Side-chain substitutions in a minibinder against TsaE

The target is the tRNA threonylcarbamoyladenosine biosynthesis protein TsaE.

Target sequence: MYQKQLNSEEVTRQFAEKLSQYLTPGMTILLEGDLGAGKTTFTKGVAAGLEIERVIKSPTYTIIREYTSGRLPLYHMDLYRLEDSGVEGLGLEEYFSGEGVSIVEWPTVAIKDMPADHLHITLAHGENPDSRQMTITARGHQYTQLLAQLEALDS

Starting binder sequence: KKKKKKKSYLRIINDVLSEVKEEFPEFEEVFNPKGRDLILKLIDAIKNGNDKKVVKTIREFRKELRKKYPGDSDAIEDILDFIVDYILELQ

Here is the predicted structure of the unmutated complex.
Amino acid sequence: MYQKQLNSEEVTRQFAEKLSQYLTPGMTILLEGDLGAGKTTFTKGVAAGLEIERVIKSPTYTIIREYTSGRLPLYHMDLYRLEDSGVEGLGLEEYFSGEGVSIVEWPTVAIKDMPADHLHITLAHGENPDSRQMTITARGHQYTQLLAQLEALDS
Amino acid sequence: KKKKKKKSYLRIINDVLSEVKEEFPEFEEVFNPKGRDLILKLIDAIKNGNDKKVVKTIREFRKELRKKYPGDSDAIEDILDFIVDYILELQ
Repeated sequence: MYQKQLNSEEVTRQFAEKLSQYLTPGMTILLEGDLGAGKTTFTKGVAAGLEIERVIKSPTYTIIREYTSGRLPLYHMDLYRLEDSGVEGLGLEEYFSGEGVSIVEWPTVAIKDMPADHLHITLAHGENPDSRQMTITARGHQYTQLLAQLEALDS
Repeated sequence: KKKKKKKSYLRIINDVLSEVKEEFPEFEEVFNPKGRDLILKLIDAIKNGNDKKVVKTIREFRKELRKKYPGDSDAIEDILDFIVDYILELQ
């Protein structure tokens, strides 16, 4: 478990950009947080670290966006609208086992369909309007190694 | 009832094609018969609140557009977002 207070929107983006340097093909980030908790800011940071030139925004009715201009593809998903229908038959495993990085918002909508191995990031509001409390947990060997690398940077 | 529904779809598809052509004039292959069919499927899926069909149709549309424009993958996301957003505005 890795915990950190992110004291501004800029710090959140910079952390996500740094984290993106440890991402490798086929990795999945499950990204949780209430509305306005900084999920889009975090995703923009990851995209910047992947050198994606396009403006990042949360998917709306398209639900899945594919960004391929950077050094790794980024698959940005928001499963909120699939709460009632679920994700069966949508072929999401093509993204998870592919050559890019997946960021999944609202993963609890279809938690059984998420990869067993993943990085789970929770963003919560901090004491100040621009601060966030971030919690990261890892499942799987490669994600545990990633988390250890992040912990080493703090020292 | 059926006449009204069909007339509504024809108005929507024509409006969508016109707006996409104005906004993305260099992507004329979007309007081939396959593209028009996919836009009609998307209109129907959105009108009926069928989110899974929206996802499946967008993925098929993305694949078709990437065949036509292999160097423009990220611009294709903009085109698809524009189409969906415009259909939502017409409701």

All structures and effects on binding described here are computed predictions, not measurements.

The first variant substitutes D78V and D81L in helix 4 of the binder, and predicted affinity is lower. D78 forms salt bridges with the target's R54 and R65, and D81 with its K57 and R65. Valine keeps only a nonpolar contact with R54, and leucine merely grazes the surface. This basic patch probably needs acidic partners. The starting design is retained.

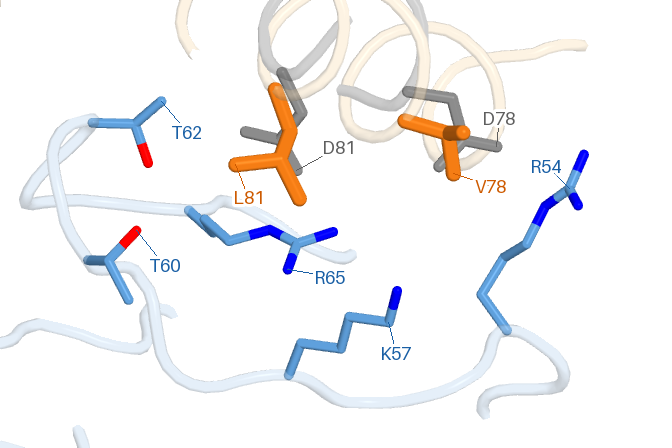
D78V and D81L near target R54, K57 and R65, with old side chains in gray, new ones in orange and target residues in blue. The close-ups each come from a single predicted structure, whose polar contacts are dashed; only those that persist from model to model count as bonds in the text.

Combining D51F in helix 3 with D74L in helix 4 leaves computed binding about the same. Phenylalanine gives up a salt bridge with target R81 but adds contact with target Y61 and I63. Leucine still lies against target R54, Y67 and S69, without the aspartate's hydrogen bonds to T68 and S69. A gain may be offsetting a loss, and neither substitution is kept.

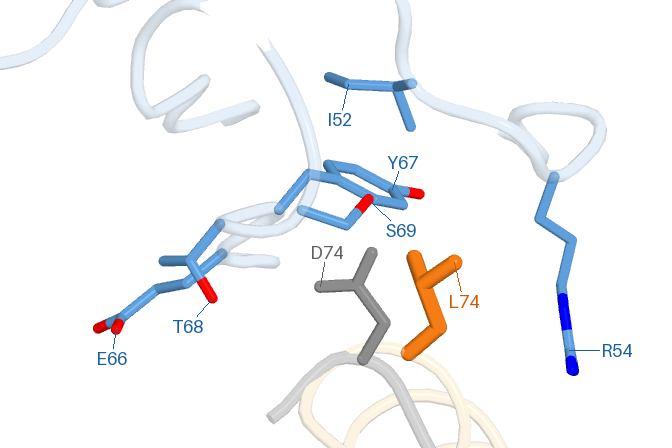
D74L with target R54, Y67, T68 and S69.

On its own, D51H is predicted to stabilize the complex. Histidine loses the salt bridge to target R81, but stays against that residue and also reaches target Y61. A ring that meets both side chains appears to be worth more here than the charge pair. This becomes the best design so far.

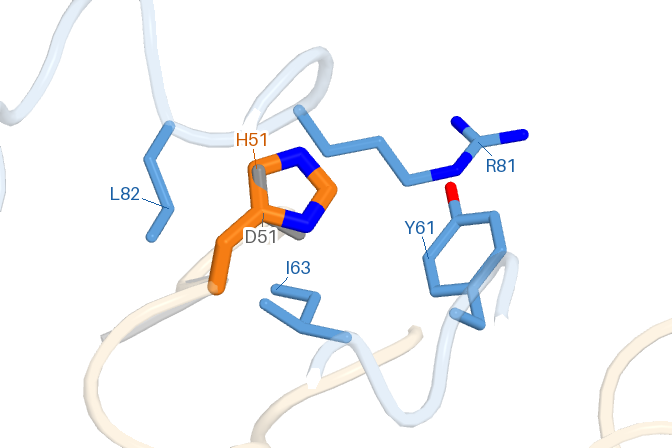
D51H with target Y61, I63 and R81.

With D15E, H51D and S73E, computed binding goes down. Binder position 15, in helix 1, makes no lasting contact with the target in either form. Returning to D51 restores the salt bridge with target R81 and loses Y61, while E73 in helix 4 lacks the serine's hydrogen bond to target T68. The result agrees with a preference for H51, though position 73 may contribute. All three are discarded.

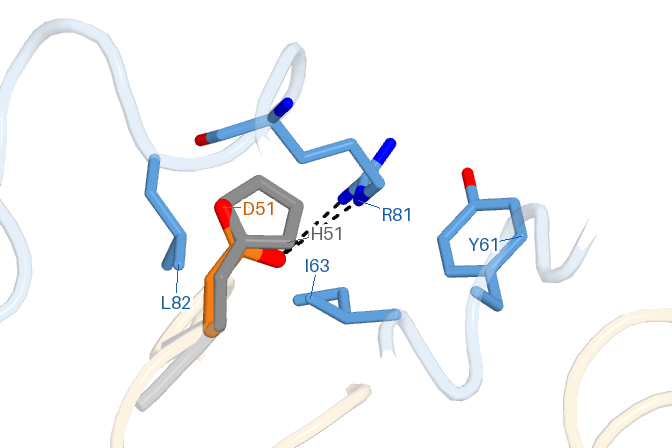
H51D with target Y61, I63 and R81.

The substitution E77Y in helix 4 is predicted to destabilize the complex greatly. The glutamate lies along target R65, E66 and Y67 and hydrogen-bonds to the backbone of E66. Tyrosine loses that bond and the Y67 contact. The binder's R62 also loses its bond to the target's I64 backbone, and its R66 loses its links to target E66. The bulky ring seems to disturb a whole polar network, so E77 stays.

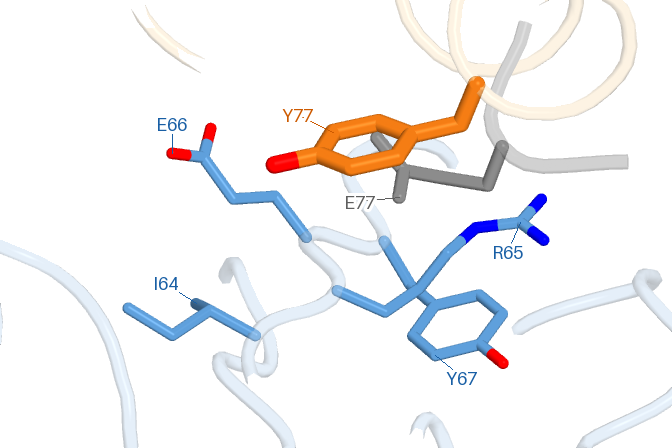
E77Y beside target I64, R65, E66 and Y67.

When E77Y is joined by R66K in helix 3 and D85N in helix 4, predicted affinity is again far below that of the best design so far. K66 does not keep the arginine's salt bridge to target E66, and neutral N85 loses the one to target K57. Since E77Y alone causes a large drop, the cost of the other two is unclear. None is carried forward.

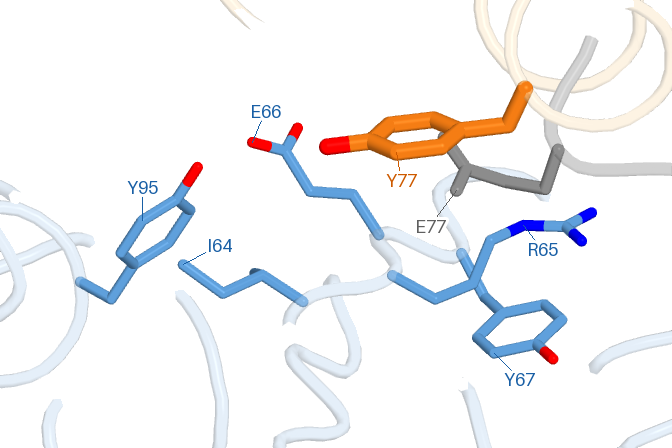
E77Y with target R65, E66, Y67 and Y95.

Next come V55G and K56Q in helix 3, and computed binding goes up sharply. Both original residues rest against target L90, and V55 also against I63. Glycine makes only faint contact, while glutamine hydrogen-bonds to the backbone of target E88 and lies against G89. Nearby, binder K52 gains a salt bridge to target E88, and binder I58 meets target T62. Removing the valine may let the helix settle differently against the target, but the two effects cannot be separated. Both substitutions enter the best design so far.

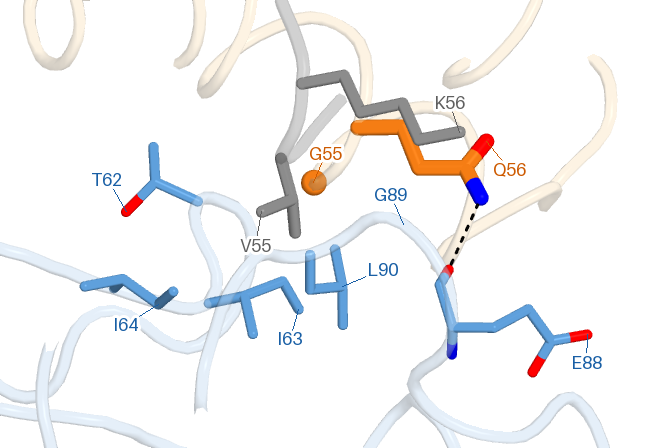
V55G and K56Q with target I63, E88, G89 and L90.

Predicted affinity is essentially unchanged by V54I in helix 3. The longer isoleucine makes fuller contact with target Y61, which valine only brushes. That extra contact brings no evident benefit, and V54 remains.

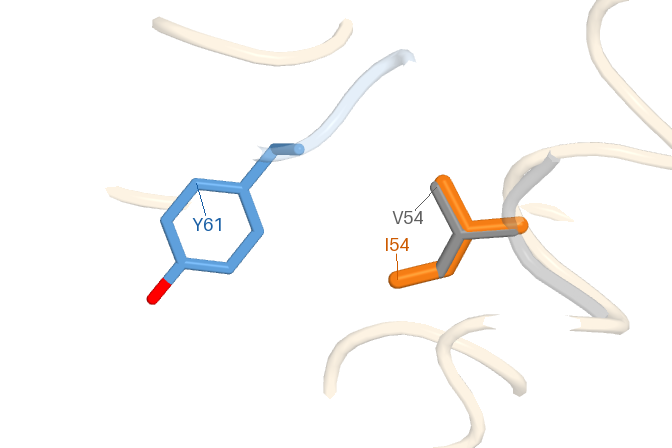
V54I beside target Y61.

The pair Q56I and V84F makes predicted affinity much lower. Isoleucine touches target G89 and L90 but cannot make the glutamine's hydrogen bond to the E88 backbone. In helix 4, F84 adds target Y61 to the valine's contact with T62, while binder L88 loses its hold on Y61. Either the missing bond or crowding by the ring could be responsible, and both substitutions are dropped.

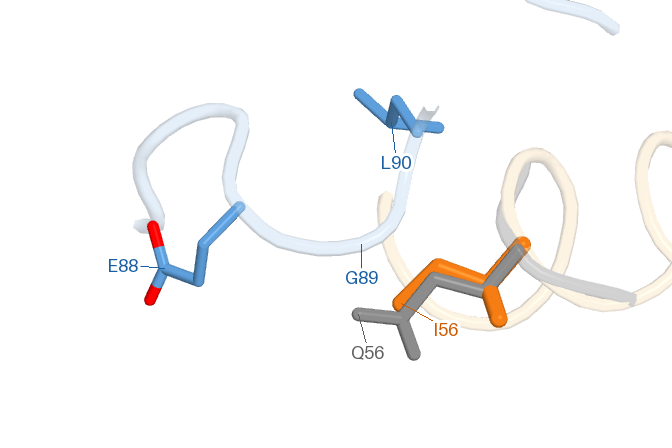
Q56I with target E88, G89 and L90.

Computed binding also goes down steeply with R62Q in helix 3 and D74N in helix 4. The arginine hydrogen-bonds to the backbone of target I64 and forms a salt bridge with target E66, and the shorter, neutral glutamine does neither. Asparagine keeps one kind of hydrogen bond to target T68 but loses the one to its backbone. Binder R59 also parts from target E94. The lost charge pairs are a plausible cause, and the variant is set aside.

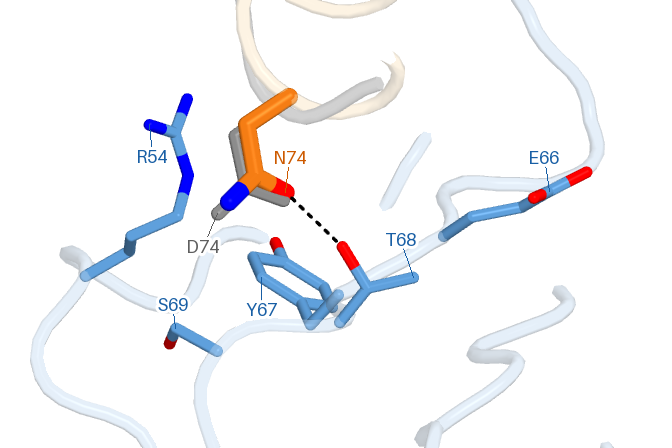
D74N with target R54, T68 and S69.

A variant with K52N and R59F, both in helix 3, is predicted to destabilize the complex. Asparagine trades the lysine's salt bridge to target E88 for hydrogen bonds to the backbone of G86 and E88. Phenylalanine lies against target L90, G91, E94 and Y95, but lacks the arginine's salt bridge to E94 and backbone bond to G89. The new contacts apparently fail to replace the old, and neither substitution is kept.

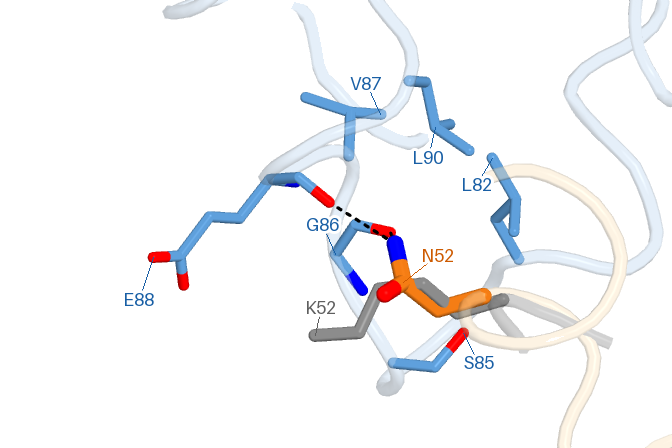
K52N with target S85, G86 and E88.

With R59M alone, predicted affinity is far lower. Methionine keeps contact with target L90 and G91 and adds I64 and Y95, yet it too loses the bonds to E94 and G89. Binder Q56 also loses its hydrogen bond to target E88. This suggests that position 59 needs the charged, hydrogen-bonding tip of arginine as well as a long chain, so R59 stays.

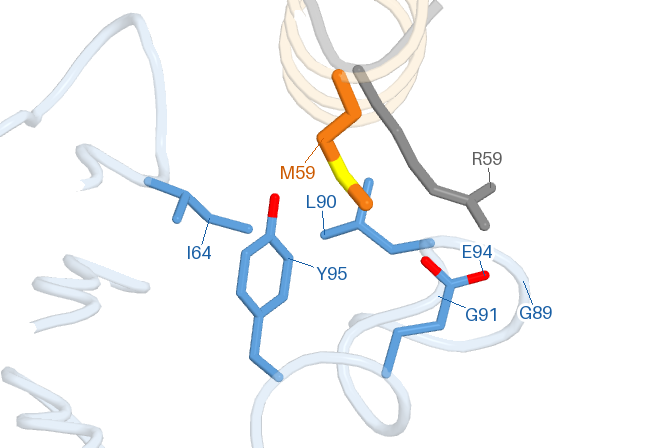
R59M with target I64, G89, L90 and E94.

Introducing V84W sends computed binding down a long way. Like phenylalanine earlier, tryptophan reaches target Y61 as well as T62. However, binder E77 loses its salt bridge to target R65, and binder R59 shifts its backbone bond from target G89 to L90. A large ring here may push the binder out of its preferred position. Valine is retained.

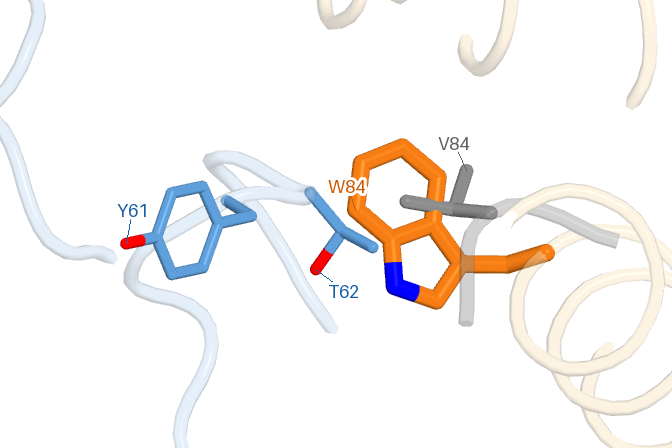
V84W with target Y61 and T62.

Together, K47V, K52L and D74E make predicted affinity higher. Position 47, in helix 2, has no persistent target contact before or after. L52 gives up the lysine's bonds to target S85 and E88 and settles among L82, S85, V87 and L90, a largely nonpolar patch that suits leucine. The longer E74 keeps the hydrogen bonds to target T68 and adds a salt bridge to R54 and a bond to the S69 backbone. Either interface change could explain the gain, and all three pass into the best design so far.

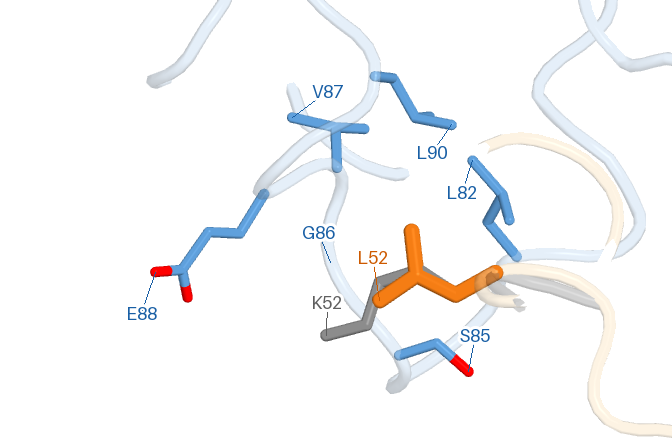
K52L with target L82, S85, V87 and L90.

The combination Q56F, R59Q and E77S is predicted to destabilize the complex severely. F56 loses the backbone bond to target E88, Q59 the salt bridge to target E94, and S77 the salt bridge to target R65. Binder L52 also loses contact with target L82, V87 and L90. The drop fits earlier results at these positions, though no single substitution can be blamed. The variant is rejected.

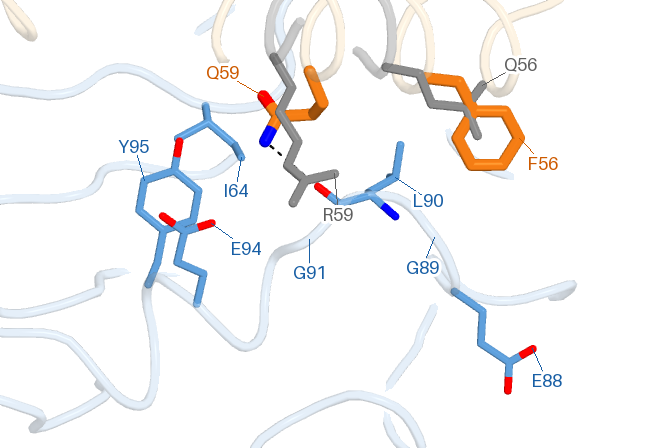
Q56F and R59Q with target E88, G89, L90 and E94.

The best design overall carries K47V, D51H, K52L, V55G, K56Q and D74E. Its predicted affinity is much higher than that of the starting design, and its interface is modelled with confidence.

Final binder sequence: KKKKKKKSYLRIINDVLSEVKEEFPEFEEVFNPKGRDLILKLIDAIVNGNHLKVGQTIREFRKELRKKYPGDSEAIEDILDFIVDYILELQ

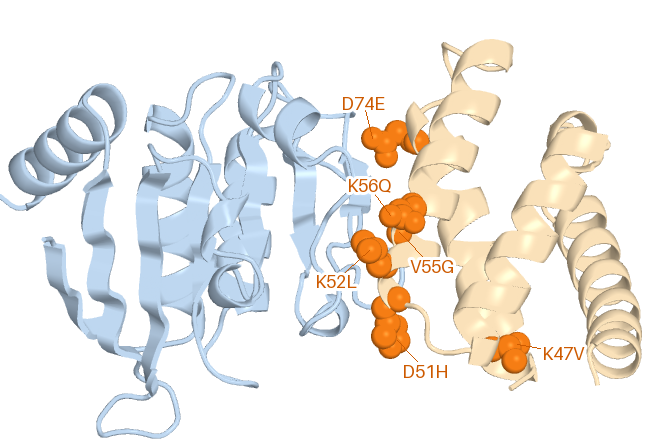
The final complex, with the target in pale blue, the binder in pale orange and side chains that differ from the start as orange spheres.

The predictions favor a binder that meets TsaE with helices 3 and 4. On helix 3, they favor histidine at 51 against target R81, leucine at 52 in the patch around target L82, V87 and L90, and glycine at 55 together with glutamine at 56, which bonds to the target's E88 backbone. Arginines at 59, 62 and 66 pair with the target's E94 and E66, with the clearest evidence for R59. On helix 4, they favor acidic residues at 74, 77, 78, 81 and 85 facing the target's R54, K57 and R65, and a compact valine at 84 against target T62. Several of these preferences rest on substitutions made in groups and are less certain individually.

The predictions argue against large aromatic rings at 77 and 84, against replacing R59 with an uncharged residue, and against making 78 and 81 both hydrophobic. Added nonpolar contact generally does not repay the loss of this target's salt bridges and backbone hydrogen bonds. Positions 51 and possibly 52 are the exceptions, where a ring or a leucine finds a suitable surface.